# Side-chain edits in a minibinder against diadenylate cyclase

The starting design was a 72-residue minibinder that laid two helices against diadenylate cyclase from Enterobacterales. All structures and binding changes described here were predicted by computation, and none was measured in the laboratory.

Target sequence: MTKELLYELLHDIWKISNHSNFSGIGVIICNDTKNLSIKNLRDTNPIQNGSTIDLLSEISNKNNTYHDGFHILDDSGKIIYTAQYFSPPIIPNVWFDRSRLVGGRFVAALYGSFIEEIQLTGIVSEGGRLSIFQNGKEIHYEELQ

Starting binder sequence: SDEALVKKVLNDTARLRQDALDSEREAGKDLSELREFLRNHLEYMRKFAASMGVPPEDTAPEIQEMEDLINQ

Predicted structure:
């Protein structure tokens, strides 16, 4: 999964979502999850009846029980886990723009991108602010329409 | 402010932490794995607050609330 493909995935999820009820989304690109500090938030998993984009858009709804946490995708873009509570490491001297009002997804995605097994992390906020992180850096930021 | 950001990060999933503990408790599950995970997540939050230069006393109520929730 390249940055460009992750961007297209997140952009397309936002594009087909109902923006008035969009919950935000967090995605982790990782093939080997065994060393990640993750925990399932729910006892059940959502049923995938369509594409990955269709499912992730459907669950990125404020009324959907799976909207919080992170969804973990492999390098091909297949869903490995949904709705994972994620505890990344804290690395000293990490920079981000303090003037932006960010939240838990942003912080977890930024710090999570330091993990060697994690190829990329990405988020879209409730208001359509898209960020992609790699190696503890925001490598893409965009305010979507 | 940095303090407001740290509090927002602490509070963003507070309801879900409560719901997860309540669900496993009502199902009669052993809570030790979930509690261990949440204690580790709390330590992540403490380290994040420290990295932001926020004194421990400024987030003590939020941290105590999470500890109380984990231990109930």
């Amino acid at each position: 999964m390249t940055k460009e493909l992750l961007y297209e995935l997140l952009h397309d999820i936002w594009k087909i979502s109902n923006h008035s009820n969009f919950s935000g989304i967090g995605v982790i690109i990782c093939n080997d999850t065994k060393n990640l500090s993750i925990k399932n938030l729910r006892d059940t998993n959502p049923i995938q009846n369509g594409s990955t984009i269709d499912l992730l858009s459907e669950i990125s709804n404020k009324n959907n029980t799976y909207h919080d946490g992170f969804h973990i995708l492999d390098d091909s873009g297949k869903i490995i886990y949904t709705a994972q509570y994620f505890s990344p490491p804290i690395i000293p001297n990490v920079w981000f723009d303090r003037s932006r009002l960010v939240g838990g997804r942003f912080v977890a995605a930024l710090y999570g991108s330091f993990i060697e097994e994690i190829q990329l992390t990405g988020i879209v906020s409730e208001g359509g602010r898209l960020s992609i992180f790699q190696n503890g850096k925001e490598i893409h930021y965009e305010e979507l329409q | 402010s940095d303090e407001a950001l740290v509090k927002k990060v602490l509070n963003d999933t507070a309801r879900l932490r409560q719901d997860a503990l309540d669900s496993e408790r009502e199902a009669g599950k052993d809570l030790s794995e979930l509690r261990e995970f949440l204690r580790n997540h709390l330590e992540y939050m403490r380290k994040f607050a420290a990295s932001m230069g926020v004194p421990p006393e400024d987030t003590a109520p939020e941290i105590q609330e999470m500890e109380d929730l984990i231990n109930q």

On the binder's first helix, Leu5, Lys8, Val9 and Asp12 met the target around Phe96, Val102, Gly103, Gly104 and Val107, while Leu16 and Ser23 reached target Leu41, Asp43 and Asp68. On the second helix, Phe37 and His41 covered target Tyr85 and Ser87, and Phe48 rested on target Val107 and Tyr111. Each step edited the best design so far.

## Step 1: S23K+F48Y

Given S23K+F48Y, the variant was expected to fall far short of the starting design in binding. Binder Ser23 had hydrogen-bonded to target Asp43, and binder Phe48 had lain against a largely hydrophobic patch. With both enlarged, the binder could not be placed reliably, and the two effects could not be separated.

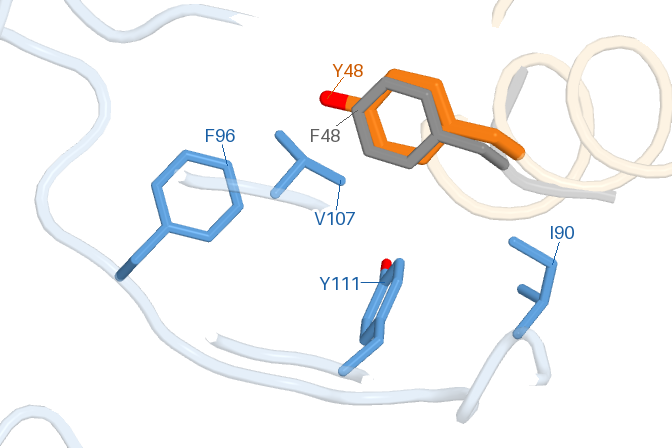
F48Y beside target Ile90, Phe96, Val107 and Tyr111, with the old side chain gray, the new one orange and target residues blue. Here and below, any dashes link polar atoms that lie close in one sampled model; the text follows the consensus of the predictions, so the two can differ.

## Step 2: H41I

H41I, compared with the starting design, produced much looser predicted binding. Binder His41 had both packed against and hydrogen-bonded to target Tyr85 and Ser87. An isoleucine side chain cannot form those bonds, which may explain why no dependable binding mode emerged.

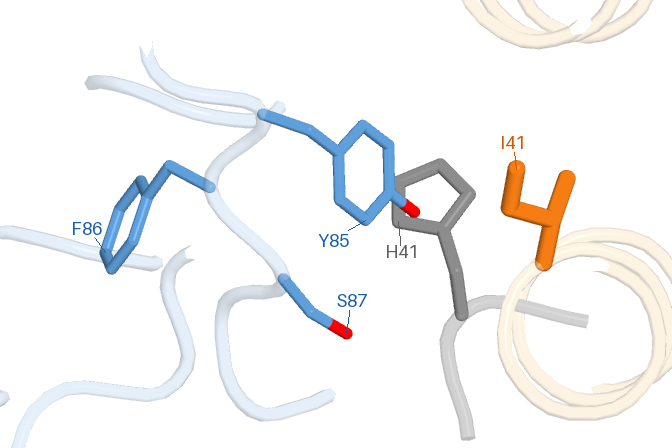
H41I beside target Tyr85, Phe86 and Ser87.

## Step 3: L5F+F37Y

Against the target, the L5F+F37Y variant was predicted to perform far worse than the starting design. Binder Leu5 had touched target Phe96 and Val102, while binder Phe37 had nestled among target Ser37, Ile38, Lys39, Tyr85 and Ser87. The variant's placement was uncertain, and either larger side chain may have crowded its site.

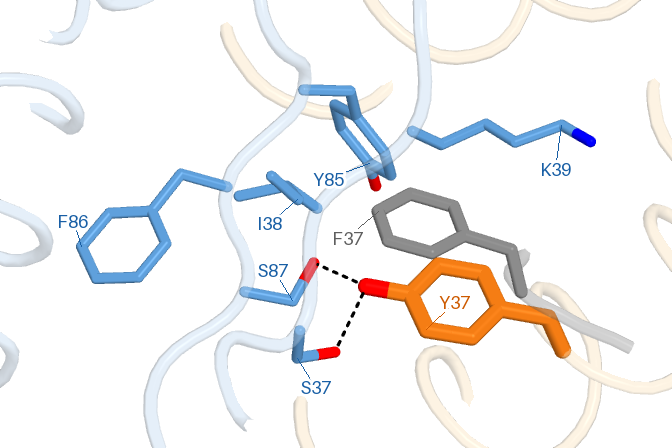
F37Y among target Ser37, Ile38, Lys39, Tyr85 and Ser87.

## Step 4: S23K+F37H

With S23K+F37H, the binder was expected to fall short of the starting design. Binder Lys23 only grazed target Leu41, Arg42 and Asp43, losing serine's hydrogen bond. Binder His37 kept phenylalanine's neighbours and added a hydrogen bond to target Ser87. That gain apparently did not offset the lost bond, the less hydrophobic ring, or both.

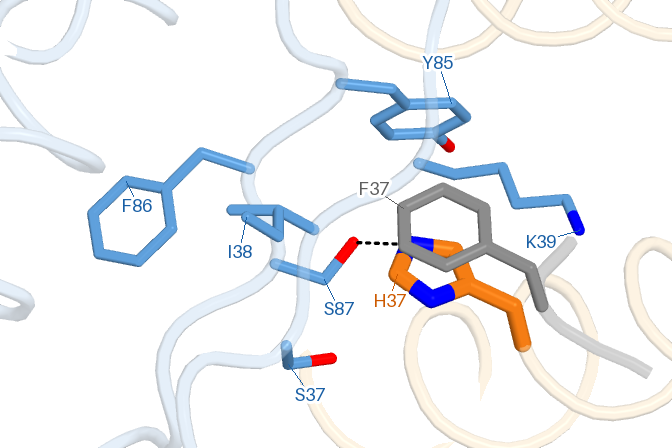
F37H among target Ser37, Ile38, Lys39, Tyr85 and Ser87.

## Step 5: K8Y+K47I

K8Y+K47I gave much weaker modelled binding than the starting design. Binder Lys8 had rested on target Gly103, and binder Lys47 on target Ile90. The edits removed a flexible, positively charged side chain from each helix, but there was no trustworthy complex to show which mattered.

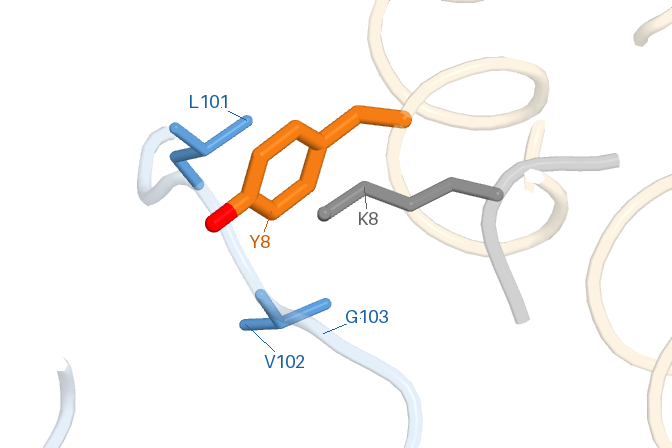
K8Y near target Leu101, Val102 and Gly103.

## Step 6: E33P

The E33P variant was predicted to perform about on par with the starting design, which was retained. Binder Glu33, on the second helix, had formed a salt bridge with target Lys39, whereas proline made no lasting contact. Binder Glu24 paired with that lysine instead, possibly compensating.

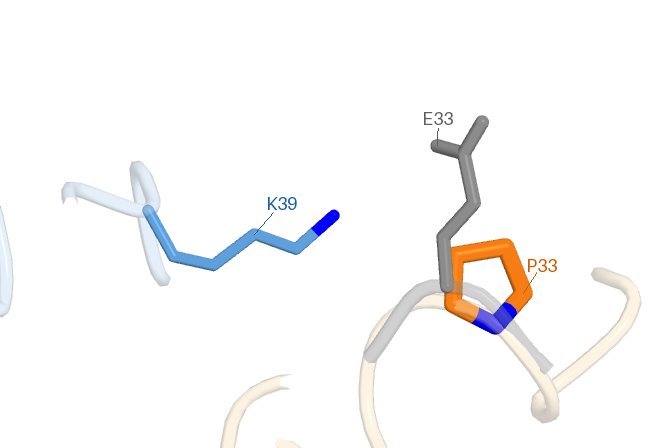
E33P near target Lys39.

## Step 7: L5M+K8N

Given L5M+K8N, binding was expected to fall well below that of the starting design. Binder Met5 still touched target Phe96 and Val102. Binder Asn8 exchanged lysine's contact with target Gly103 for one with Leu101 and a hydrogen bond to the Val102 backbone. Binder Val9 also lost target Gly104, suggesting that the first helix was seated less well.

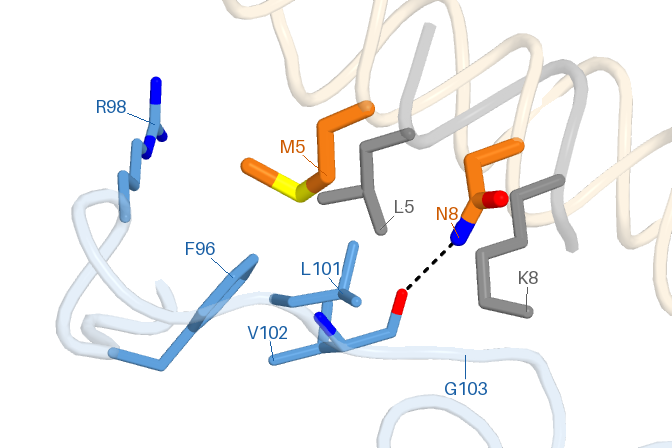
L5M+K8N beside target Phe96, Leu101, Val102 and Gly103.

## Step 8: D19S

D19S, compared with the starting design, produced tighter predicted binding and was carried forward. Binder Asp19 had only brushed target Arg42, whereas serine hydrogen-bonded to it. Binder Ser23 gained a bond to the target Leu41 backbone, binder Ala27 reached target Asp43, and binder Tyr44 traded target Ile90 for Pro89. The small neutral side chain probably let the first helix settle against the loop bearing target Arg42.

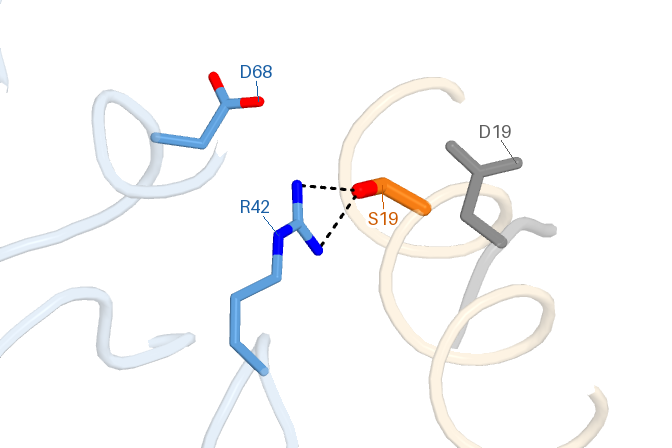
D19S near target Arg42 and Asp68.

## Step 9: F48L

The F48L variant was computed to perform far worse than the best design so far, which now carried D19S. Binder Phe48 had spanned target Ile90, Val107 and Tyr111, and with leucine no convincing arrangement was found. Hydrophobicity alone seemed insufficient without the ring's size and flat shape.

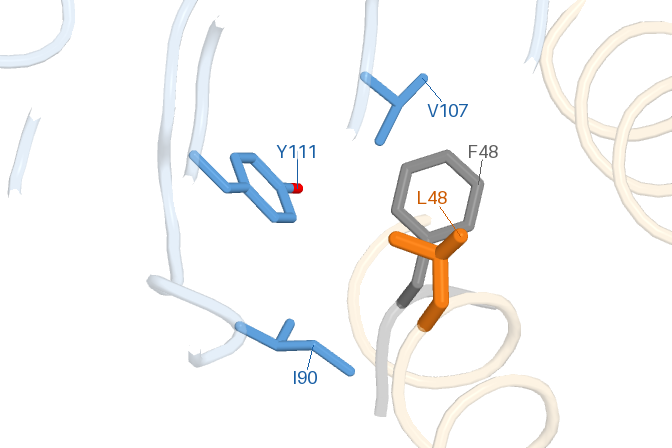
F48L beside target Ile90, Val107 and Tyr111.

## Step 10: F48Y

Given F48Y alone, the variant was expected to bind less well than the best design so far. Binder Tyr48 touched target Ile90, Val107 and Tyr111 just as phenylalanine had, so the contacts did not explain the decline. One possible cost was placing a hydroxyl in largely nonpolar surroundings.

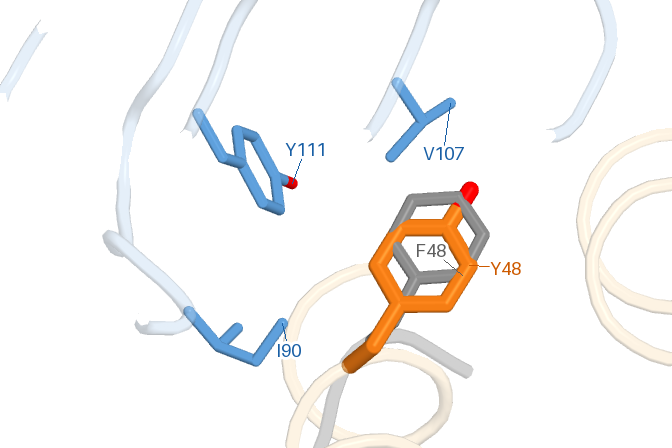
F48Y beside target Ile90, Val107 and Tyr111.

## Step 11: Y44N+S51E

Y44N+S51E yielded tighter modelled binding than the best design so far, and both edits were kept. Binder Tyr44 had lain on target Pro88 and Pro89. Asparagine instead hydrogen-bonded to target Ser87 and the Pro88 backbone while touching Ile90. Binder Ser51 had scarcely reached the target, but the longer glutamate met target Pro92 and bonded to the Asn93 backbone. Binder Arg15 also gained a salt bridge with target Asp68. Polar partners appeared to suit the backbone of this proline-rich loop, although neither edit was tested alone.

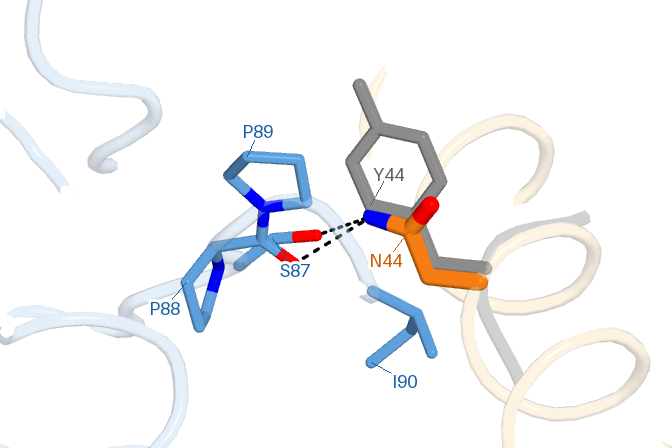
Y44N beside target Ser87, Pro88, Pro89 and Ile90.

## Step 12: K8A+E51L

Against the target, the K8A+E51L variant was predicted to perform worse than the best design so far. Binder Ala8 lost lysine's contacts with target Val102 and Gly103. Binder Leu51 stayed on target Pro92 but could not make glutamate's bond to Asn93. Either loss could have contributed, as could changes elsewhere, including the broken salt bridge between binder Glu33 and target Lys39.

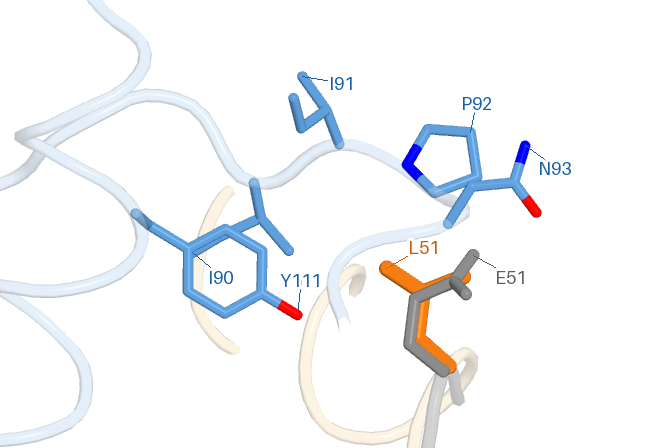
E51L near target Ile90, Pro92, Asn93 and Tyr111.

## Step 13: D12P+L16P

With D12P+L16P, binding was expected to fall far short of the best design so far. Binder Pro12 lost aspartate's hydrogen bond to the target Gly104 backbone. Binder Leu16 had packed against target Asp68 and Tyr85, whereas proline only skimmed the surface. Binder Lys8 and Val9 also lost target Gly103. Proline lacks the amide hydrogen that helical bonding requires, so the pair probably disturbed the first helix as well.

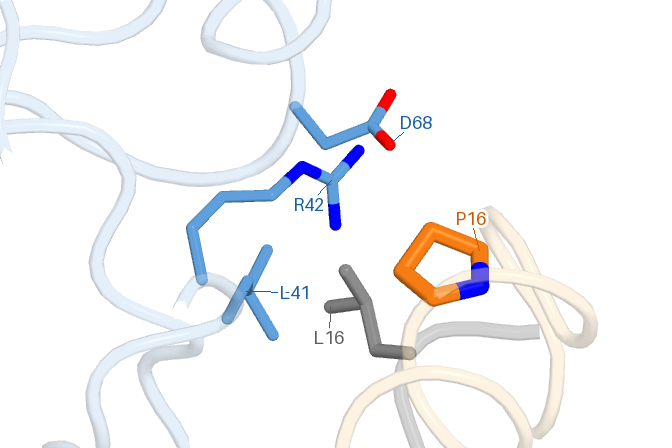
L16P near target Leu41, Arg42 and Asp68, with the old binder laid onto the new pose.

## Step 14: A20W+F48D

A20W+F48D, compared with the best design so far, produced much looser predicted binding. Binder Ala20 had lightly touched target Leu41 and Tyr85, and binder Phe48 had covered target Ile90, Val107 and Tyr111. The variant had no well-defined position on the target. A charge in the hydrophobic patch was a plausible cause, but tryptophan may also have been too bulky.

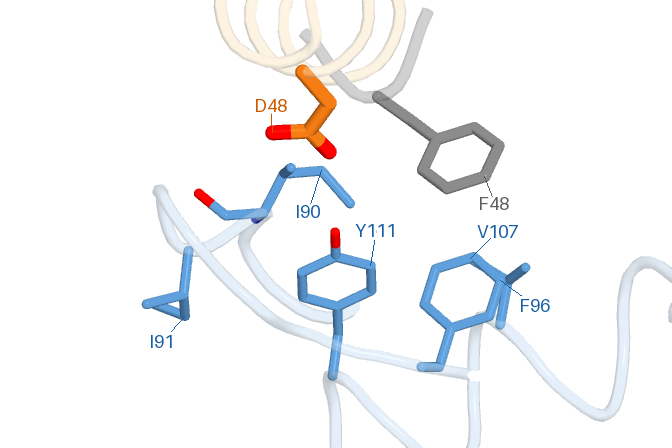
F48D near target Ile90, Phe96, Val107 and Tyr111, with the variant laid onto the earlier design's pose.

## Step 15: D12N

The D12N variant was computed to perform far worse than the best design so far. Binder Asp12 had hydrogen-bonded to the backbone of target Gly104, which asparagine hardly touched. Binder Lys8 lost target Val102, and binder Val9 lost target Gly103 and Gly104. Because aspartate and asparagine are similar in size, the charged carboxylate was probably the better partner for this backbone at the start of a target helix.

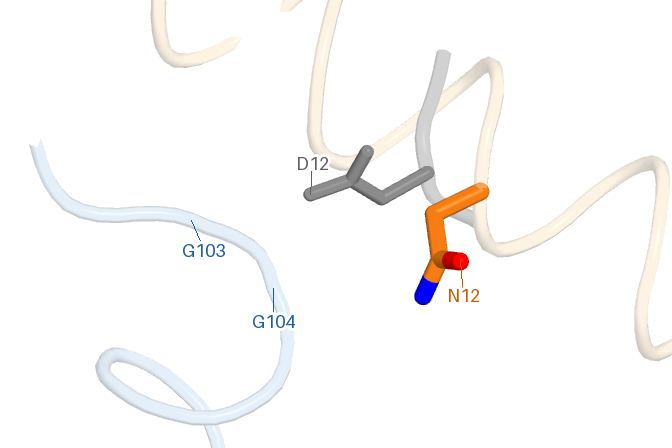
D12N beside target Gly103 and Gly104.

## Step 16: A20L+L42K

Given A20L+L42K, the variant was expected to surpass the best design so far in binding, and both edits were carried forward. Where alanine had made only glancing contact, binder Leu20 packed against target Lys39, Leu41 and Tyr85. Binder Thr13 gained a hydrogen bond to target Tyr85, although binder Ser23 lost its bond to target Leu41. Binder position 42 had no consistent target contact before or after. The added packing was thus the likelier explanation, but the edits were not separated.

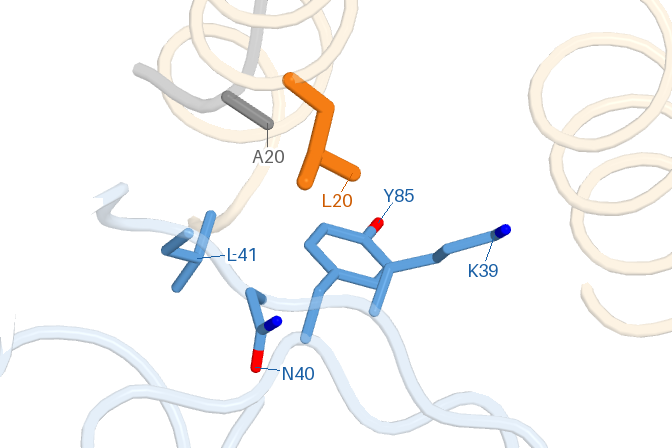
A20L beside target Lys39, Asn40, Leu41 and Tyr85.

## Step 17: K8M+L20Y

K8M+L20Y gave much weaker modelled binding than the best design so far. Binder Met8 only brushed the loop where lysine had rested on target Gly103. Binder Tyr20 kept target Lys39 and Leu41 and bonded to the Asn40 backbone, but left Tyr85. Binder Arg15 lost its salt bridge with target Asp68, and binder Glu24 approached the like-charged target Asp43. The larger ring may have shifted the helix, though the loss of lysine could also have been responsible.

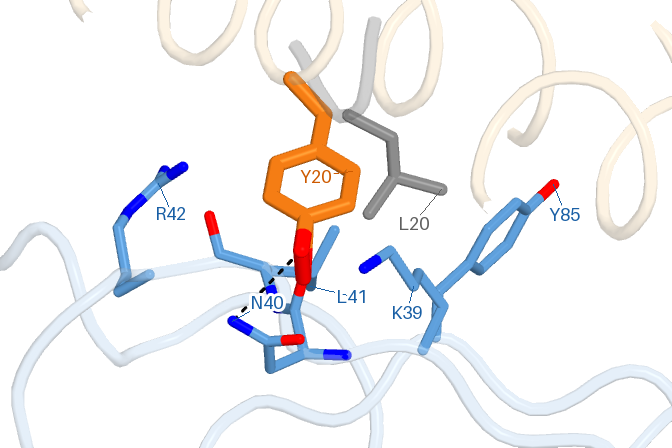
L20Y beside target Lys39, Asn40, Leu41 and Tyr85.

## Step 18: L16K+E51D

Against the target, the L16K+E51D variant was predicted to perform worse than the best design so far. Binder Asp51 preserved glutamate's contacts, and binder Lys16 kept leucine's while adding a salt bridge to target Asp68. However, binder Arg15 lost its own bridge to that residue, and binder Leu20 lost target Tyr85. The new ion pair may simply have displaced an existing one.

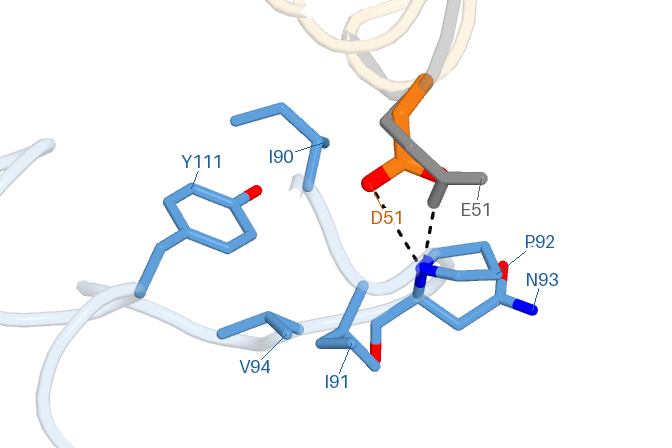
E51D near target Ile90, Pro92, Asn93 and Tyr111.

## The final design and what the target favored

The best design overall came from step 16 and carried D19S+A20L+L42K+Y44N+S51E. It was predicted to bind far better than the starting design, with a confidently modelled interface.

Final binder sequence: SDEALVKKVLNDTARLRQSLLDSEREAGKDLSELREFLRNHKENMRKFAAEMGVPPEDTAPEIQEMEDLINQ

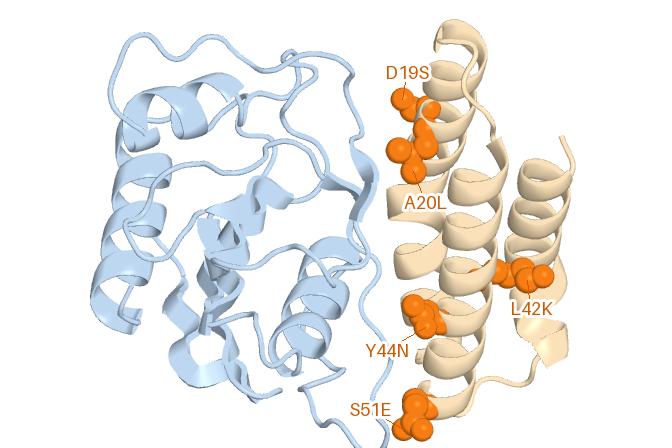
The whole final complex, with the target pale blue, the binder pale orange and side chains that differ from the start as orange spheres.

The predictions favored three binder anchors, each supported by single edits: aspartate at 12 for the target Gly104 backbone, histidine at 41 for hydrogen bonds to target Tyr85 and Ser87, and phenylalanine at 48 for the patch of target Ile90, Val107 and Tyr111. Paired edits argued less directly for keeping binder Leu5, Leu16 and Phe37 as hydrophobic contacts, along with Lys8 and Ser23.

Around these anchors, the predictions favored a small, neutral serine at binder position 19, although its bond to target Arg42 did not persist in the final complex. They also favored hydrogen-bonding Asn44 and Glu51 together along the target's proline-rich loop, and a medium-sized aliphatic Leu20, introduced with Lys42, against target Leu41 and Tyr85.

The predictions disfavored variants with prolines at binder positions 12 and 16, large aromatic residues at 20, or even conservative replacements of Asp12 and Phe48. An added hydrogen bond or salt bridge did not ensure better predicted binding when established contacts were lost alongside it.